Nanobody replacements against a Cupin 2 domain-containing protein

The target is a bacterial Cupin 2 domain-containing protein: MSNLFADLPPEGAAEEAFATLLTAPGARIERIVSRGQASPPGFWYDQDEDEWVAVLAGAATLRFEDTPAPLNLTAGDHVWIAAHRRHRVEATADPTIWLAVHLARG

The starting nanobody, numbered sequentially along its chain, is: QVQLQESGGGLVEAGGSLRLSCLGSGLLSVFVQTGWFRQAPGKEREFVASITNLGGTTNYADSVKGRFTISRDNAKNTVYLQMSSLKPEDTAVYYCAGFGPPPYSVWGQGTQVTVSS

Predicted starting complex, target first:
């Protein structure tokens, strides 16, 4: 695909859609479309790679285990998440379009 | 899209052991983490354990720490949950889940574990 805002999953989709846009040595770039999905209770991401993620459309709420207040993201917002910084997605608007970059530690 | 298939559930006496397996129809390495959840009748689905794809970092719910071990075998494209010292309270349907870039997730259909007293 050549437009990050095109080809969204239908409304009411049970699962998020994702597409790998680029795989290169040390990096992976992905687009994700959420429609209200959130991390299940008790689950925390504890990823091995650094991640840069941006919200291109919609809104999301992230929670970091090390930070009492949640982080609210709207279109244009982005965040760097260091490897093993535990986090979860508490809410997403319908739709929310994410651009994620995963970087190997090296 | 990767599909997940659980196996290894069954009936076991309290104090016994079981090993659950989660096999992907495609490479599990597309996920950043794979985990196990369980749901007892009339209760909410709860987290049991997770393992990261690259570094093998494990996390456990407090209720299973010291009794359950999550592991992976990349050559077999499989994630395991070794359950030991099983209690009747561990009775549930156990679900495997794969977690991609947040909050992307994929779920299996579940396998029943029943622990008799």
């Amino acid at each position: 695909m050549s437009n990050l805002f095109a080809d969204l999953p239908p409304e009411g989709a049970a699962e998020e859609a994702f597409a790998t846009l680029l795989t290169a040595p040390g990096a992976r770039i992905e687009r994700i479309v959420s429609r209200g999905q959130a991390s299940p209770p008790g689950f925390w991401y504890d990823q091995d790679e650094d991640e840069w993620v941006a919200v291109l459309a919609g809104a999301a709420t992230l929670r970091f285990e090390d930070t009492p207040a949640p982080l609210n993201l709207t279109a244009g917002d982005h965040v760097w998440i260091a490897a093993h910084r535990r986090h979860r997605v508490e809410a997403t608007a319908d739709p929310t379009i994410w651009l994620a970059v995963h970087l190997a530690r090296g | 899209q990767v599909q997940l298939q659980e196996s290894g559930g069954g009936l076991v006496e309290a104090g016994g052991s079981l090993r659950l397996s989660c096999l992907g129809s495609g490479l599990l390495s597309v996920f950043v983490q794979t985990g196990w959840f369980r749901q007892a009748p009339g209760k909410e689905r709860e987290f049991v354990a997770s393992i990261t794809n690259l570094g093998g970092t494990t996390n456990y719910a407090d209720s299973v720490k010291g009794r359950f071990t999550i592991s992976r075998d990349n050559a077999k494209n499989t994630v395991y949950l070794q359950m030991s010292s099983l209690k009747p309270e561990d009775t549930a349907v156990y679900y495997c889940a794969g977690f991609g870039p947040p909050p992307y997730s994929v779920w299996g259909q579940g396998t029943q574990v029943t622990v008799s007293s």

All structures and outcomes here are computed predictions that no measurement has verified.

What is the expected outcome of F99Y, in a CDR3 phenylalanine resting on the target's P40, F43 and Y45? Probably diminished binding. Tyrosine keeps those contacts, but the binder's F47 loses target F43, suggesting that the added hydroxyl disturbs a snug cluster.

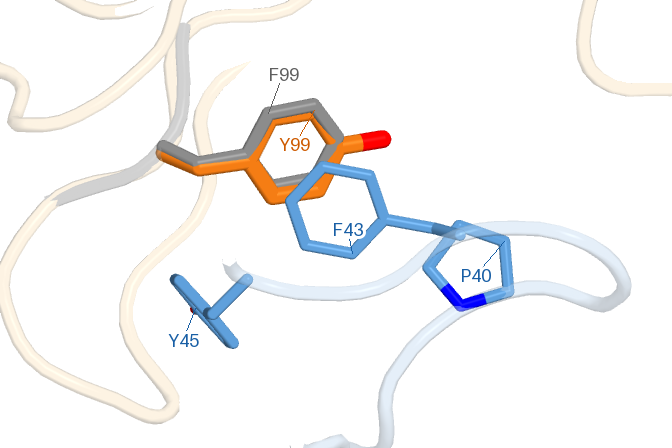
F99Y is shown with the old side chain gray, the new one orange, and target P40, F43 and Y45 blue. Here and below, any dashes link polar atoms that lie close in one sampled model; the text follows the consensus of the predictions, so the two can differ.

Is S50L, at a CDR2 serine that only grazes target F43, worse at binding than the incumbent, the best design so far? Yes, it is predicted to be far worse. Leucine presses against F43 while the binder's F47 loses it, so the extra bulk probably crowds this spot.

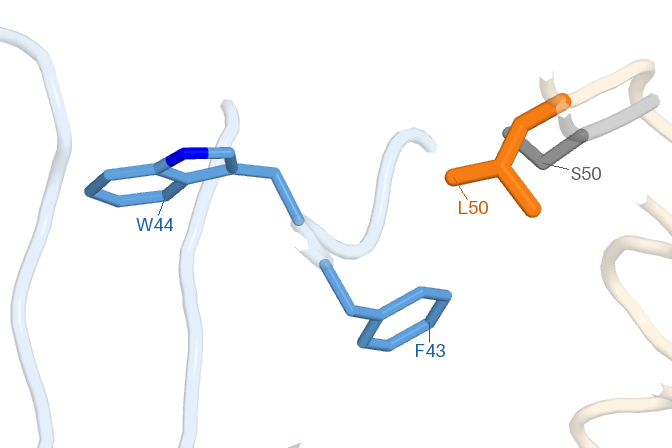
S50L is shown beside target F43 and W44.

Would binding suffer with G100Q and V106Q in CDR3, where the glycine's backbone hydrogen-bonds to target Y45 and the valine brushes target E15? No, it is expected to hold steady. Q100 keeps the bond and reaches target F18, while the binder's P101 changes partners. Gains and losses may cancel, and neither replacement is kept.

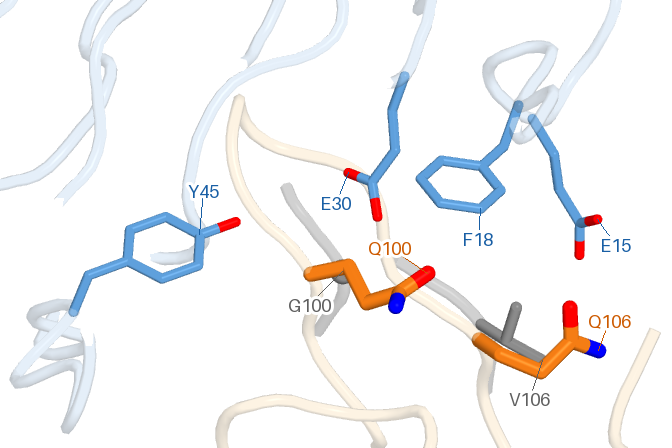
G100Q and V106Q appear with target E15, F18, E30 and Y45.

In CDR2, N59 hydrogen-bonds to target D46 and R86, while CDR3's S105 skims target E15 and E16. Do N59L and S105N make a better binder? No, the prediction is about the same, so the incumbent stays. Leucine gives up those bonds, perhaps offset by a new backbone bond from N105 to target E16.

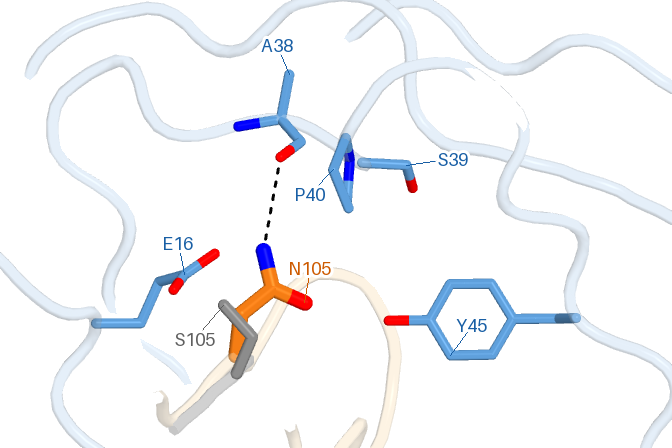
S105N is shown near target E16, A38, S39, P40 and Y45.

Does V32S, at a CDR1 valine lying against target Y45 and Q47, improve binding? No, modelled binding worsens. Serine hardly reaches either residue and is probably too small and polar to cover this surface.

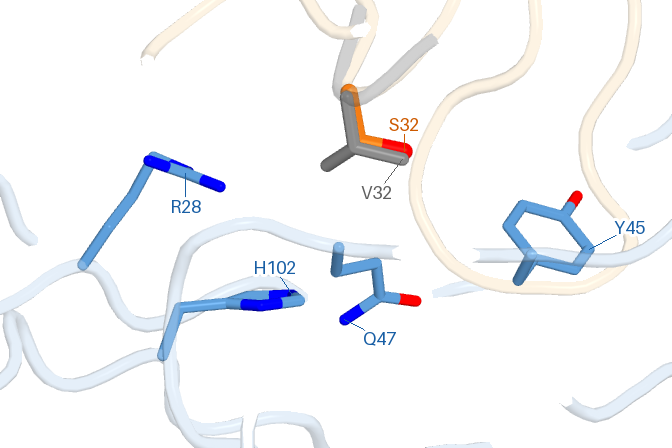
V32S appears with target R28, Y45, Q47 and H102.

What is expected of N59K, which replaces the asparagine bonded to target D46 and R86? Probably weaker binding. Both bonds disappear, as does contact between binder F47 and target F43. Lysine also puts a positive charge near R86, and repulsion may explain why it fares worse than the variant carrying leucine here.

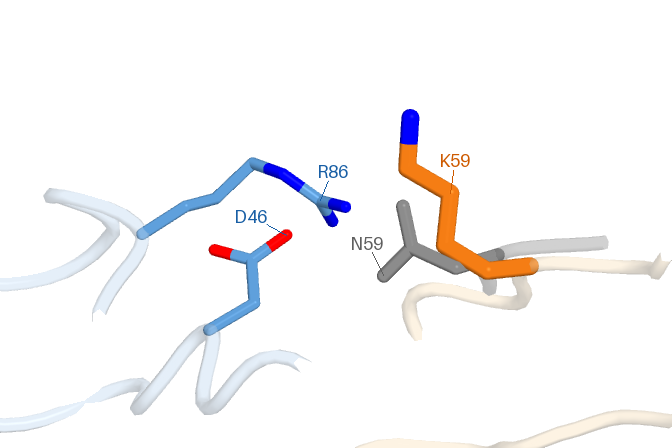
N59K is shown beside target D46 and R86.

CDR2's G56 lightly touches target D48, and the binder's F99 sits against target P40, F43 and Y45. Is G56S with F99W worse than the incumbent? Yes, computed binding is worse. S56 hydrogen-bonds to D48, but neighbouring G55 loses its own bond there, and tryptophan loses P40. Either replacement could be responsible.

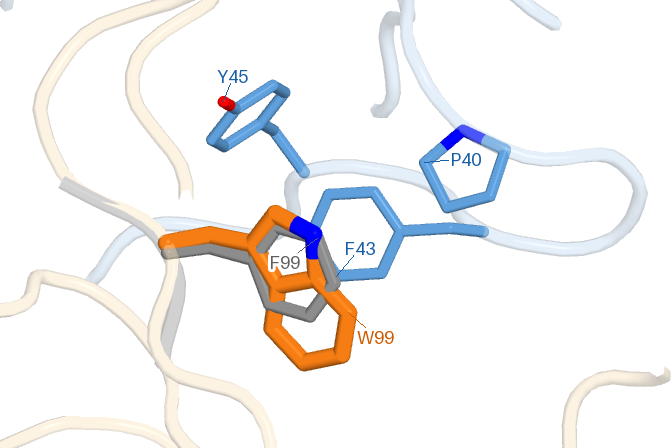
F99W appears with target P40, F43 and Y45.

Would binding suffer with V32A and T52S, where the valine meets target Y45 and Q47, and the CDR2 threonine touches target D46 and hydrogen-bonds to D48? Yes, it is predicted to suffer. Alanine retains only Q47, and serine loses the bond and most of its contact. Both smaller side chains seem to leave gaps.

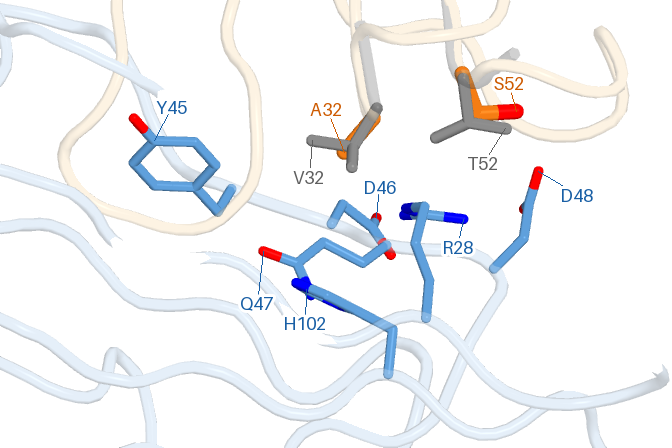
V32A and T52S are shown near target Y45, D46, Q47 and D48.

Do T57I, at a CDR2 threonine against target H84, and S105T, at the serine skimming target E15 and E16, make a better binder? No, predicted binding is much the same, and neither is kept. Isoleucine still meets H84, and T105 adds a backbone bond to E16 without evident benefit.

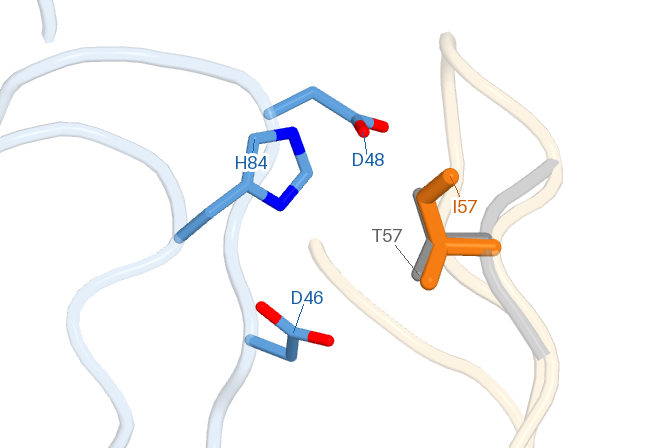
T57I appears with target D46, D48 and H84.

In CDR3, P101 contacts target E30 and I32, and P103 contacts target E16, A38, V89 and W98. Do P101R and P103W improve binding? No, it is modelled as worse. Arginine forms a salt bridge with target E49 and a hydrogen bond to H102, and tryptophan reaches further hydrophobic target residues, V53 and L62. However, arginine approaches the target's positive R28, and the binder's Y104 loses its backbone bond to E16. Repulsion or loop distortion may outweigh the gains.

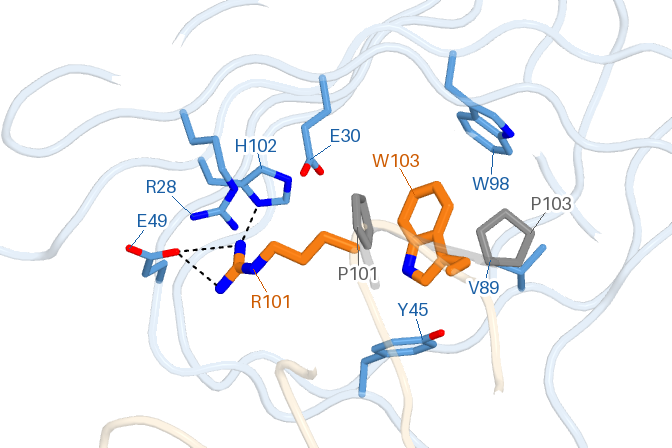
P101R and P103W are shown among target R28, E49, V89, W98 and H102.

What is the expected outcome of F99E, replacing the ring that meets target P40, F43 and Y45? Probably greatly diminished binding. The variant cannot be placed reliably, so its contacts are unknown, but burying a charge in this hydrophobic patch would likely be costly.

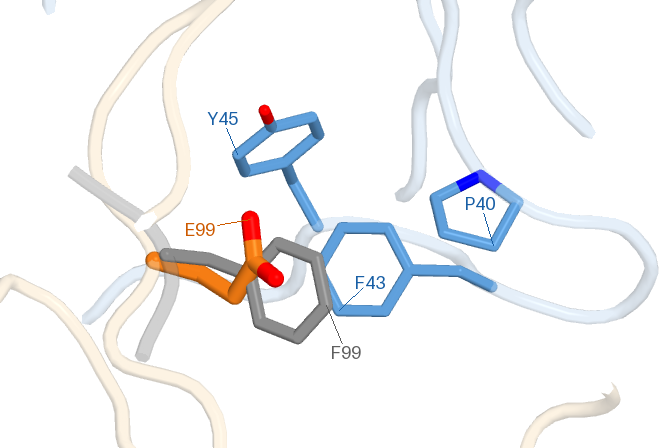
F99E appears with target P40, F43 and Y45.

Is G55E, at a CDR2 glycine whose backbone bonds to target D48, worse than the incumbent? No, it is predicted to bind better and becomes the incumbent. Glutamate keeps that bond, rests against D48 and hydrogen-bonds to target H84, while binder V30 gains target F18. These additions apparently outweigh having two negative charges close together.

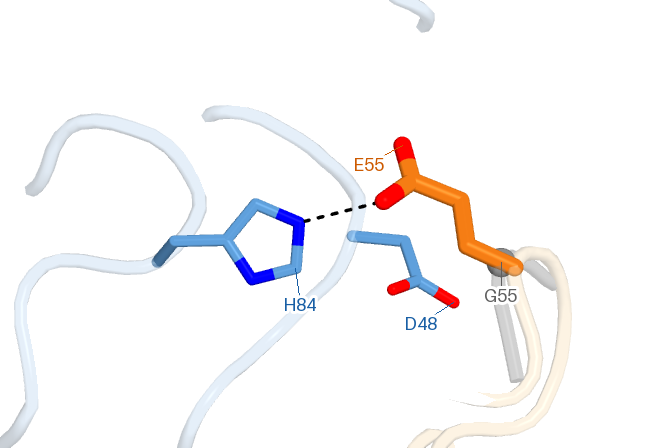
G55E is shown beside target D48 and H84.

Would binding suffer with P103A, at the proline now touching target E16, V89 and W98? No, predicted binding improves greatly, and the replacement is carried forward. Alanine contacts target Q37, A38 and V89, and its backbone hydrogen-bonds to E16. Unlike proline, it has a backbone NH to donate, and it may also let the loop settle more comfortably.

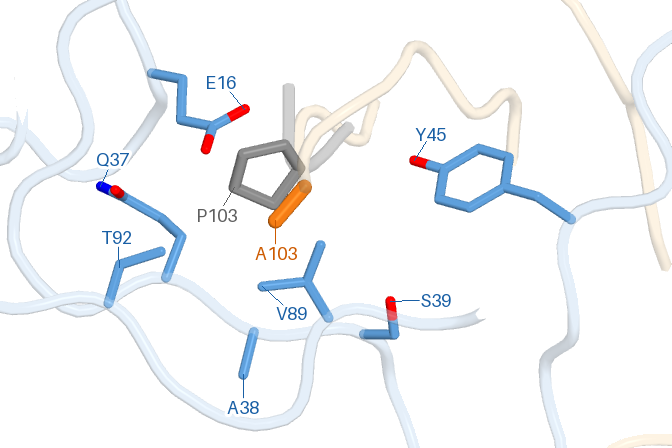
P103A appears with target E16, Q37, A38 and V89.

CDR2's L54 lies against target D48 and E49, and CDR3's Y104 against target E15, E16 and F18. Do L54E and Y104N make a better binder? No, modelled binding is about level, and the incumbent stays. N104 adds hydrogen bonds to E15 and the backbone of E16, but E54 loses E49 and binder T52 loosens against D48. A gain in one loop may mask a loss in the other.

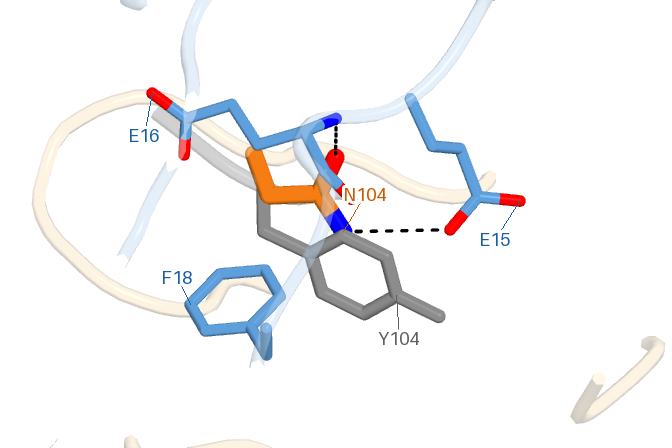
Y104N is shown beside target E15, E16 and F18.

What is expected of G100R with Y104N, replacing the glycine bonded to target Y45 and the tyrosine against target E15, E16 and F18? Probably improved binding, and both join the incumbent. Arginine keeps the backbone bond, meets F18 and forms a salt bridge with target E30, despite the nearby R28. N104 again adds its hydrogen bonds. The salt bridge plausibly helps, though neither replacement is tested alone.

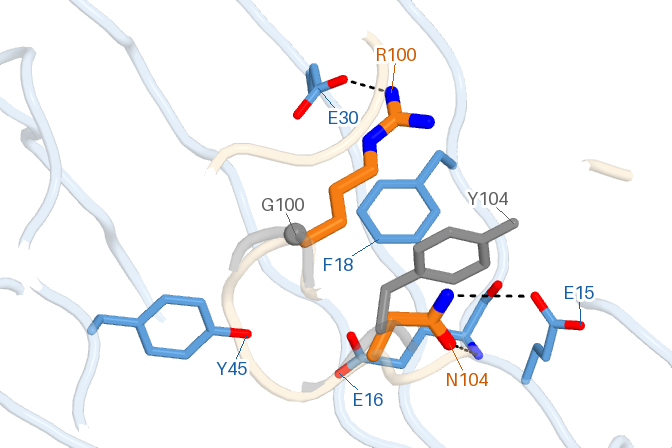
G100R and Y104N appear with target E15, E16, F18, E30 and Y45.

CDR1's Q33 nestles against target F43, Y45 and D46 and hydrogen-bonds to the backbone of W44 and D46. Is Q33L worse than the incumbent? Yes, its predicted binding is far worse. Leucine retains only F43, and the framework's F37 and F47 lose target P40 and G42. The glutamine amide probably anchors this region through bonds that leucine cannot make.

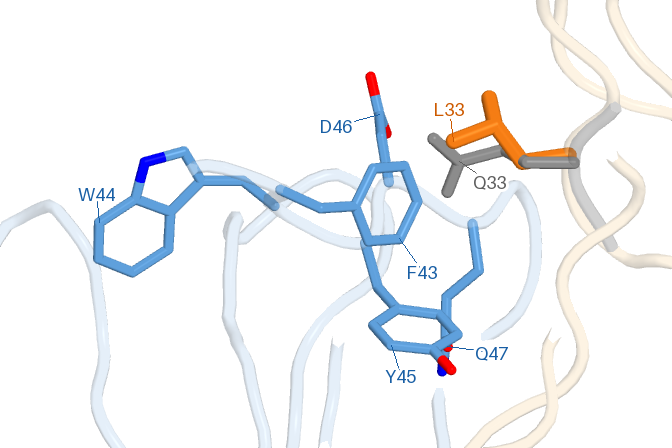
Q33L is shown near target F43, W44, Y45 and D46.

Would binding suffer with P101I, at the proline now resting on target Y45 and Q47? Yes, it is expected to. Isoleucine keeps both partners, but binder N104 loses its bond to target E15, and binder T52 loosens against target D48. Proline's rigidity may help hold CDR3 in shape.

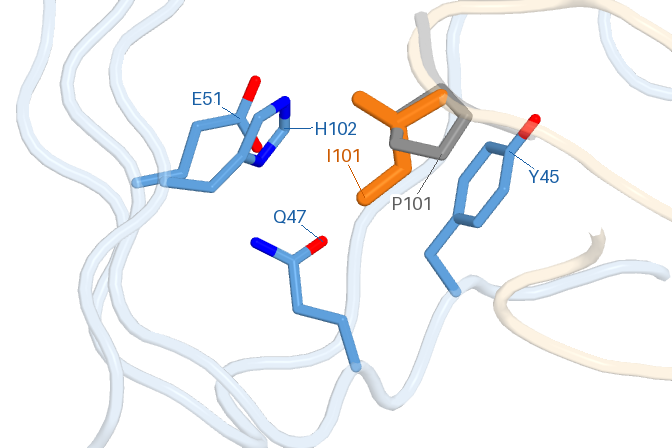
P101I appears with target Y45, Q47, E51 and H102.

The binder's F99 meets target P40, F43 and Y45, while its A103 bonds to target E16 and touches Q37, A38 and V89. Do F99Y and A103P make a better binder? No, the prediction is a far worse one. Tyrosine loses Y45, and proline forfeits the backbone bond. Both probably contribute, since each residue was disfavoured in an earlier single comparison.

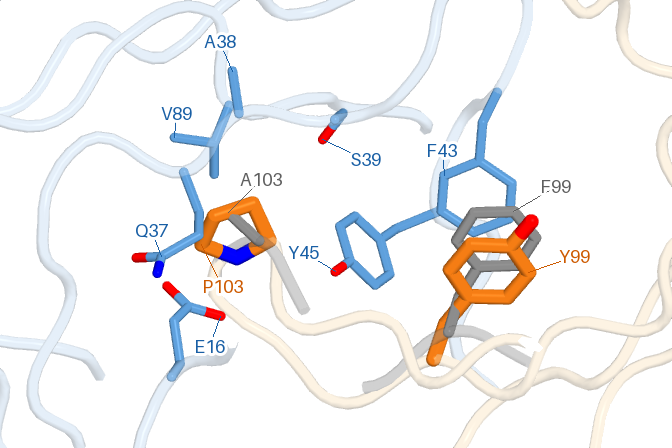
F99Y and A103P are shown among target E16, A38, F43, Y45 and V89.

Does N104K, at the asparagine that hydrogen-bonds to target E15 and E16 and touches F18, improve binding? No, it is predicted to be roughly neutral and is not kept. Lysine retains F18 and the bond from its own backbone to E16. Its salt bridge with E15 may make up for the lost side-chain hydrogen bonds.

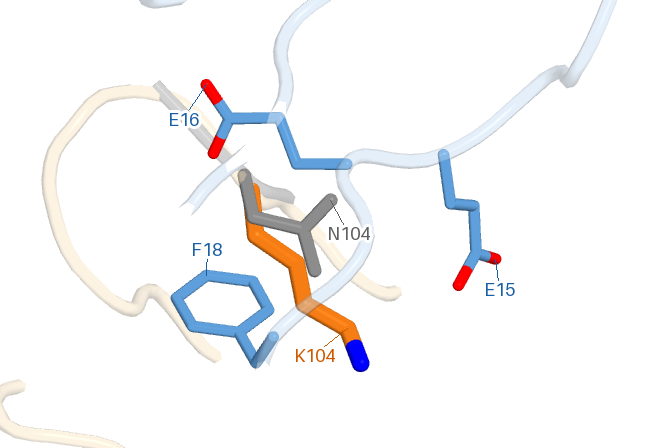
N104K appears with target E15, E16 and F18.

The best design overall carries G55E, G100R, P103A and Y104N. It has a confidently modelled interface and is predicted to bind far better than the start: QVQLQESGGGLVEAGGSLRLSCLGSGLLSVFVQTGWFRQAPGKEREFVASITNLEGTTNYADSVKGRFTISRDNAKNTVYLQMSSLKPEDTAVYYCAGFRPPANSVWGQGTQVTVSS

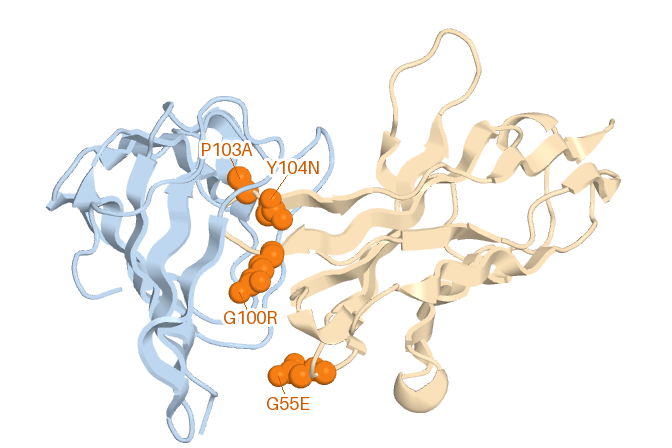
The final complex shows the target in pale blue, the binder in pale orange and the changed side chains as orange spheres.

What does this target want from a binder? The predictions favour phenylalanine at binder position 99 against the target's P40, F43 and Y45, with glutamine at 33 bonding to the adjacent target backbone, valine at 32 covering Y45 and a small residue at 50. In CDR2 they favour hydrogen-bonding side chains, with T52, E55 and N59 engaging target D48, H84, D46 and R86.

In CDR3 they favour proline at 101 but alanine at 103, whose backbone can bond to target E16. They also favour arginine at 100 near target E30, together with asparagine or lysine at 104 facing target E15.

They argue against larger or charged residues at binder position 99, bulk at 50, leucine at 33, lysine at 59 and shrinking 32. Added contacts alone are no promise of stronger predicted binding, especially when they displace existing ones.